# Substitutions in a nanobody against a chromosome partitioning protein

The starting design is a 123-residue nanobody modelled against a chromosome partitioning protein from Alphaproteobacteria. All structures and binding outcomes here come from computation, not measurement.

Target: MQVITIVQTKGGSGKTTTAMLLASAALNLGRRVTLIDGDVNAQLGRWRDSFELAAWESAQKPDWPESLAILSPPESVEGLLSLLEAEEARGVDLVVIDTRPGTHTDTEDFCLISDLVLIPARPVYAEWEMTHRAVLWMDDLRASIAEGERFPAVRVLVMDAGPKIIDAATREGGMAQLPKRDQDVLQEIQRLDHLDVIVPHSRILEQLGYHGPLGPAARANAKAPGGRLLADAITRQLEVAGLVLTGIDEVIPA

Starting nanobody, numbered sequentially along the chain: EVQLLESGGGEVQPGGSLRLSCAASGFTYRVLFSSWYRQAPGKQREWVSVIIPRDKTEYAESVKGRFTISRDNAKNTLYLQMSSLRAEDTAVYYCAKLVSVIEGGIGGIRFYWGQGTLVTVKP

In silico complex, binder last:
């Protein structure tokens, strides 16, 4: 069972979207997934309810996957222990912890028990301070543990990237076509330990409450009259999710 | 293979003290949690205490202020210092560790349990 904790210092950085994206990718591989909603606003905790209330026009809406669970956060270290034991015994393959924003000691406990800490980052000047503080926070946490104790891998995941940002990060000479401030931020992120995959901006990811998990959503829309364009768009996002999960599997030690 | 061996159990008078030890061997995995459990005759196993990285500790309410969990990483040993012992503390005490197991490039979490050590508090 892999454990991934998603952190950010302020809200709105794509933590919940990242958790939903990872769940979709892992479910599509036949894995059992548990998501832990650490945010008091319960956006992740309402995902199933939002999906069940969604009125689909032409496609038959699929059932919620039995292999996907969403749980409340544990309130203590003992609660965390009981939760992880129960999920391992249920044959869960992946636990993703979506944390509340900010630097909290309970979030640090989740990080220290994880295989990977993931920091979602938009590669734009207005949000760089937030990403930089999250990285520094993980550096401080690493310094706080005893010598010889293992620390989880920490990786930045570039989220919500526009076409120009993707070109700048992936194509030689593309960087020079960005505004200078955006070049500076992208270069700072590229100096950090980051996943090679970049998640593009997508309307599909903005509407996960309507679509639910991406695998079932793609298959259901592919069967509907006139649903092929939407199914193809969902499938492209599921392919990006698969690349993120592959990048994570390469970072977690063998 | 990971093996956990508890020791330091025995008979003690009420108000007495004991120190339990749990020696770990075959330890090549990342330890996430180290914990103590106990099982009284005819009762279900109950959690007693846990220690995680940065020596963060929690205790069951029934033992708080009387028991202290600690570890010595150099000796791969977990301890439970028990004081002000009561008749209701009579149980078999188990060491448990939650570890991150990485086999064949696939990460995993597994519980390992000791065989237990008997603590008897005489009336």

The binder sits on a hydrophobic helical patch, with its Leu32, Phe33, Val50 and Ile52 covering target Val77, Leu81 and Ile113. At the rim, binder Arg54 and Lys56 form salt bridges with target Glu108 and Asp109, while CDR3 reaches toward both ends of the target chain. Each variant is built on the best design so far, called the template, and compared with it.

## 1. F33Y, P53R and G107R

This combination is predicted to be strongly deleterious. No reliable pose emerges, so the cause is uncertain. Binder Phe33 lies among target Val77, Leu80, Leu81 and Ile113, where an added hydroxyl might lack a partner, but the arginines could also contribute.

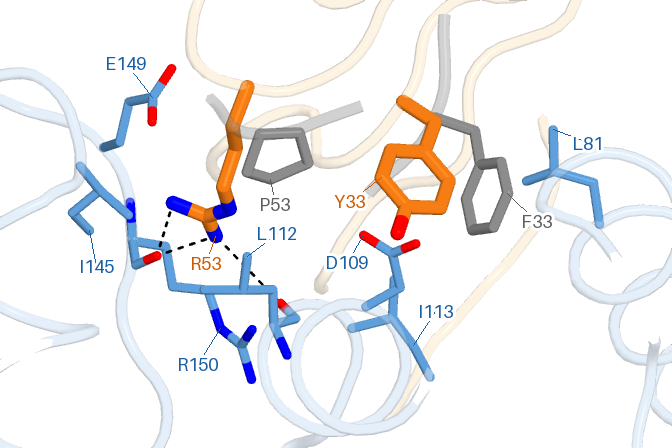
F33Y and P53R, with old side chains gray and new ones orange, near target Leu81, Leu112, Ile113 and Glu149 in blue. In every panel, a dashed line is a polar contact in that particular model; the text counts only contacts that most of the models share.

## 2. R30E, I52N and I109T

Together these are predicted to be beneficial, and the variant becomes the template. Binder Glu30 forms a salt bridge with target Arg150, where one arginine previously lay against another. Binder Asn52 trades packing on target Val77 for a hydrogen bond to target Asp109, and binder Thr109 adds hydrogen bonds to target Asp115 and the Met1 backbone. Better polar matching probably helps, though the credit cannot be divided.

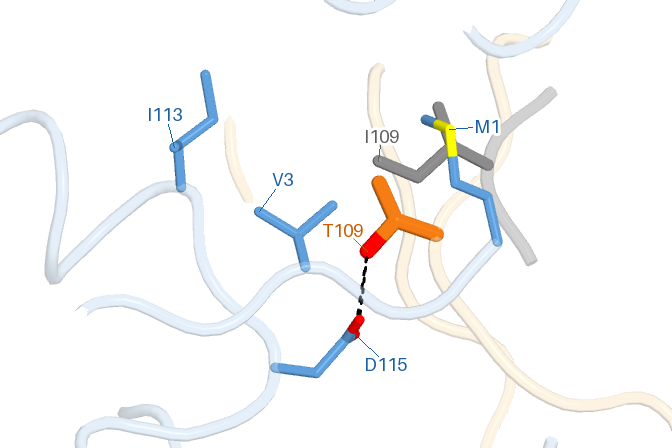
I109T beside target Met1, Val3, Ile113 and Asp115.

## 3. G107R

Alone, this substitution is predicted to be beneficial and is carried forward. The glycine only grazes the target's termini, whereas the arginine rests against target Ile252 and Pro253 and makes hydrogen bonds with Gln2 and the Pro253 backbone. That points to F33Y or P53R as the trouble in variant 1, although the template differs.

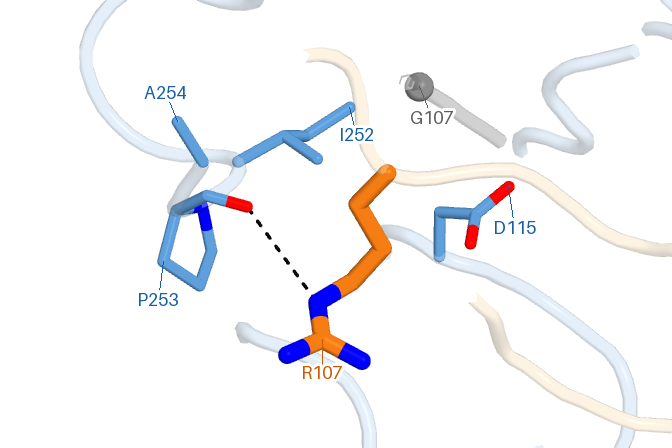
G107R beside target Ile252, Pro253 and Ala254.

## 4. L32V, G104R and T109R

These substitutions are predicted to be deleterious, so the template stands. Binder Val32 keeps the leucine's partners, and binder Arg104 finds none. Binder Arg109 gains a salt bridge to target Asp115, but loses the backbone bond to target Met1 and approaches target Arg150. Repulsion there may outweigh the new pairing.

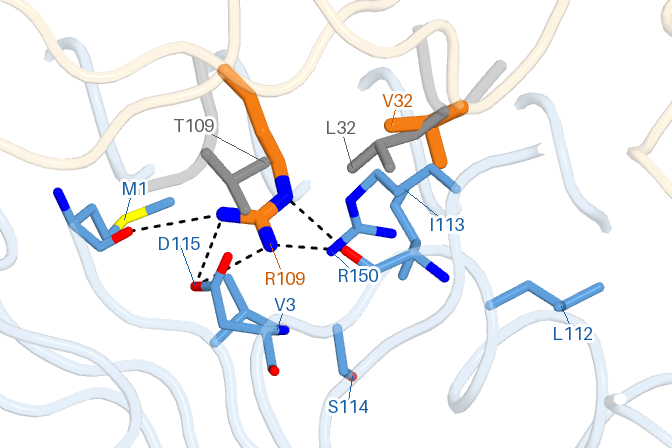
T109R and L32V near target Met1, Ile113, Asp115 and Arg150.

## 5. S34M, I102E and E103P

A strongly deleterious effect is predicted, and the set is dropped. Binder Ile102 leans on target Ala254, a contact that glutamate gives up. Binder positions 34 and 103 make no lasting contact before or after, so any harm there may come through the nanobody's own conformation.

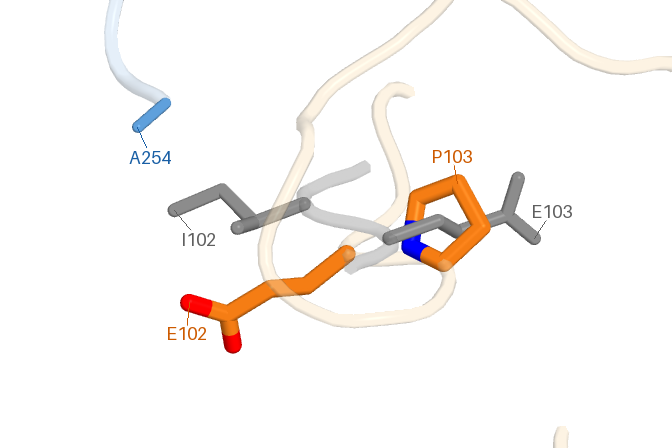
I102E and E103P with target Ala254.

## 6. G105S

This substitution is predicted to be strongly deleterious and is not kept. A glancing contact with target Ala254 disappears, and nearby binder Arg107 loses its hold on target Gln2 and Ile252. Glycine may permit a loop shape that serine disfavors.

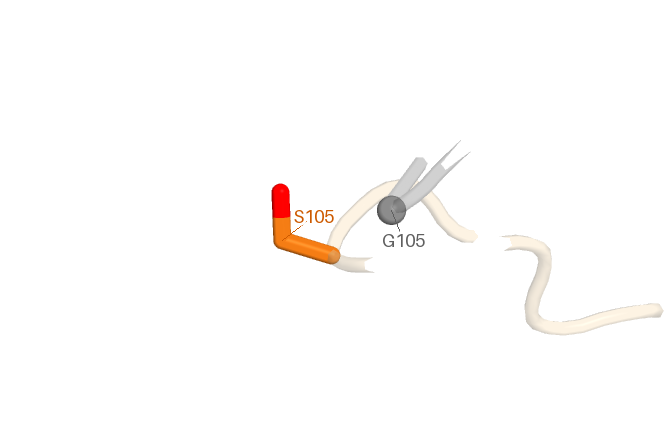
G105S, with no target residue near enough to draw.

## 7. S35Y, P53W and S100D

The variant is predicted to be strongly deleterious, leaving the template unchanged. All three original residues only brush the target, and the variant cannot be placed reliably. The aromatic rings may crowd the interface, or binder Asp100 may repel target Asp115.

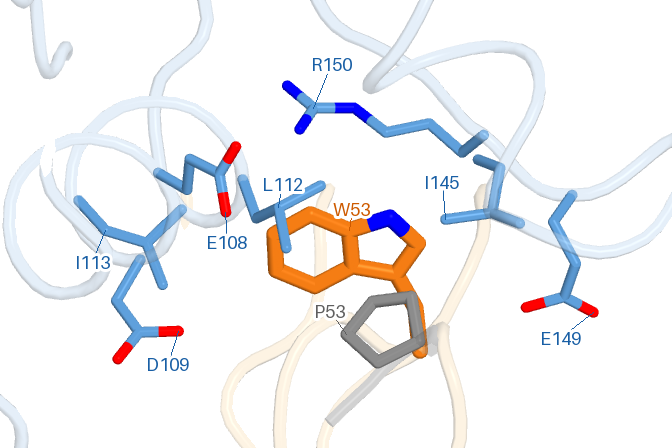
P53W laid onto the template's pose, near target Leu112, Ile145 and Glu149.

## 8. N52H

Histidine here is predicted to be deleterious, so asparagine stays. The ring touches target Val77 but forfeits the hydrogen bond to target Asp109. The original isoleucine also packed without that bond, suggesting that this position is better used for a short polar link.

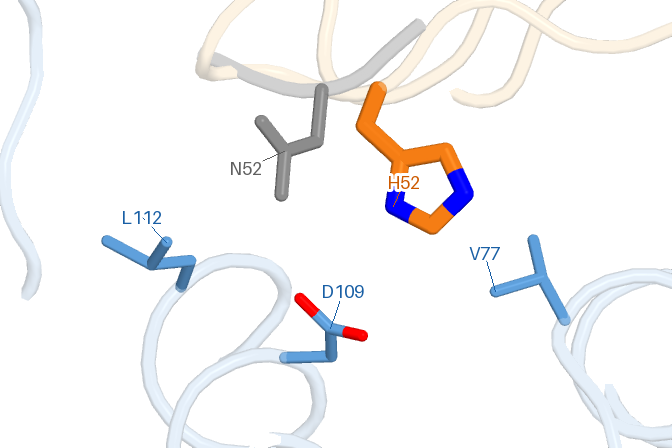
N52H among target Val77, Asp109 and Leu112.

## 9. S35Y, K56S and G105W

Predicted to be strongly deleterious, this trio is set aside. The original residues lightly touch target Leu81, Thr105 and Ala254, respectively, and the variant has no dependable pose. Losing binder Gly105 is a plausible cause, given variant 6, though S35Y also appears in variant 7.

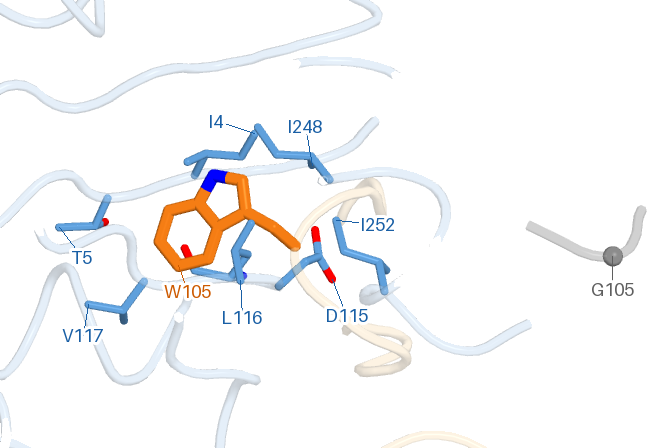
G105W laid onto the template's pose, near target Leu116, Val117, Ile248 and Ile252.

## 10. L32V, P53T and R107G

These changes are predicted to be strongly deleterious, and none is retained. No convincing complex forms in the model. Reverting to glycine removes the side chain that lies on target Ile252 and Pro253, which probably explains part of the loss.

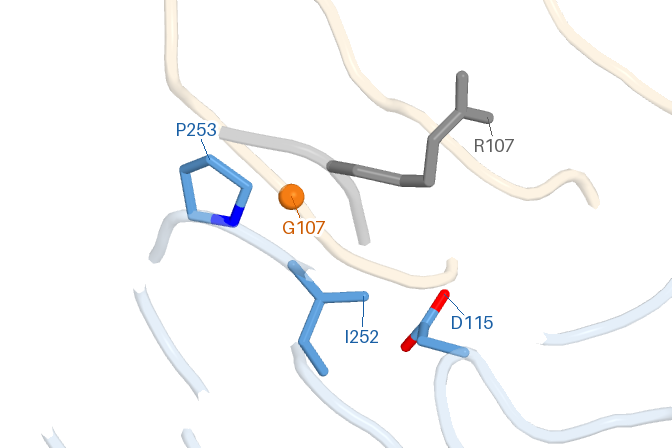
R107G near target Asp115, Ile252 and Pro253.

## 11. F33R, S100Q and R110Y

The combined effect is predicted to be strongly deleterious, and the template holds. Without a trustworthy pose, only the old contacts offer clues. F33R would put a charge among target Val77, Leu81 and Ile113, while R110Y removes a salt bridge to target Glu88.

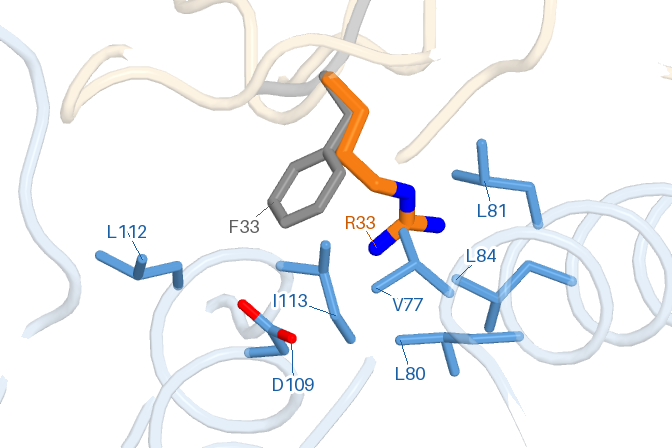
F33R laid onto the template's pose, among target Val77, Leu81 and Ile113.

## 12. L32P, T57I and E103V

This variant is predicted to be neutral and is not adopted. Binder Pro32 touches target Glu149 instead of Ile113 and Arg150, but binder Val31 and Tyr29 take over those partners, perhaps compensating. Binder positions 57 and 103 remain without steady contacts.

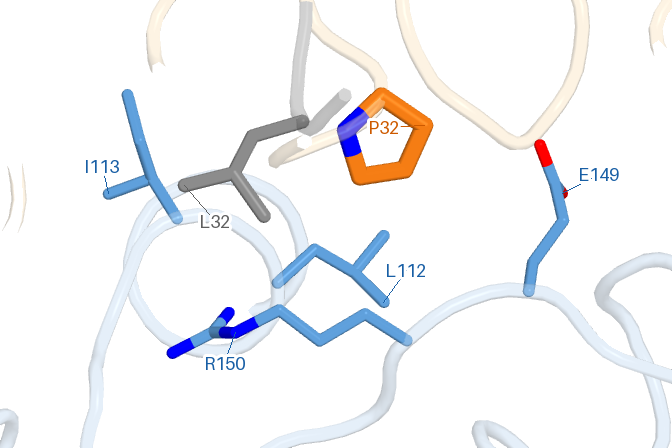
L32P near target Ile113, Glu149 and Arg150.

## 13. F33L, K56R and E58D

The three are predicted to be jointly beneficial and enter the template. Binder Leu33 still covers target Leu81 and Ile113. Binder Arg56 forms a salt bridge with target Asp109, where the template's lysine merely skims target Thr105. Binder Asp58 hydrogen-bonds to the backbone of target Val77 and Glu78, avoiding the glutamate's close approach to target Asp109. Improved charge pairing is a likely reason, though no substitution is isolated.

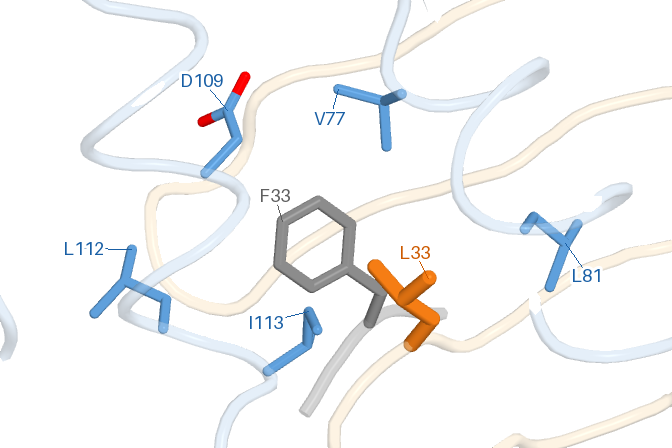
F33L among target Val77, Leu81 and Ile113.

## 14. D58E

Restoring glutamate is predicted to be beneficial, and it is kept. Binder Glu58 preserves both hydrogen bonds to the target backbone and lies against target Ser76 and Val77 instead of Glu78. Its extra reach seems to fit better in this setting, implying that the gain in variant 13 comes from F33L, K56R or both.

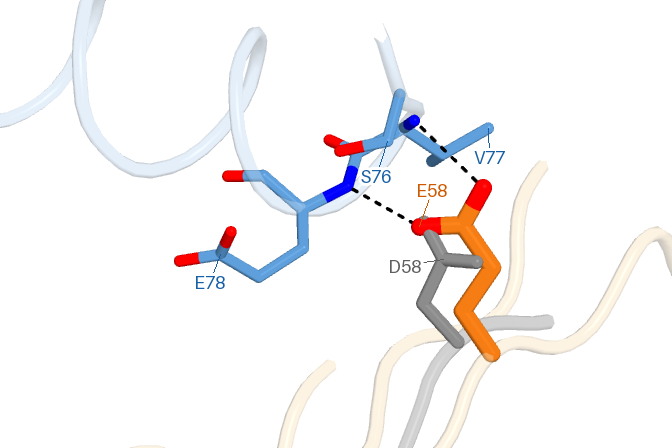
D58E beside target Ser76, Val77 and Glu78.

## What this target wants from a binder

Variant 14 is the best design, predicted to be far better than the start, with a confidently modelled interface. It carries R30E, F33L, I52N, K56R, G107R and I109T.

Final sequence: EVQLLESGGGEVQPGGSLRLSCAASGFTYEVLLSSWYRQAPGKQREWVSVINPRDRTEYAESVKGRFTISRDNAKNTLYLQMSSLRAEDTAVYYCAKLVSVIEGGIRGTRFYWGQGTLVTVKP

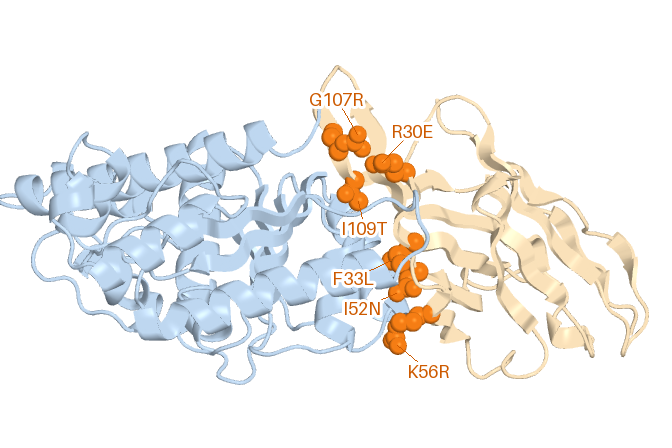
The final complex, with the target pale blue, the binder pale orange and side chains that differ from the start as orange spheres.

The predictions favor a hydrophobic center, with binder Leu33 and Val50 over target Val77 and Leu81. Around it they favor matched polar groups: binder Asn52, Arg54 and Arg56 facing the acidic target pair Glu108 and Asp109, binder Glu58 reaching the target backbone, and binder Glu30 beside target Arg150. At the target's termini, they favor a CDR3 with hydrophobic Ile102, flexible Gly105, long Arg107 and small, polar Thr109.

The clearest changes to avoid in the binder are replacing Gly105 and losing the Asn52 hydrogen bond. Polar groups at its position 33, bulk at 35 or 53, and arginine at 109 also look unfavorable, though only on the evidence of combined substitutions.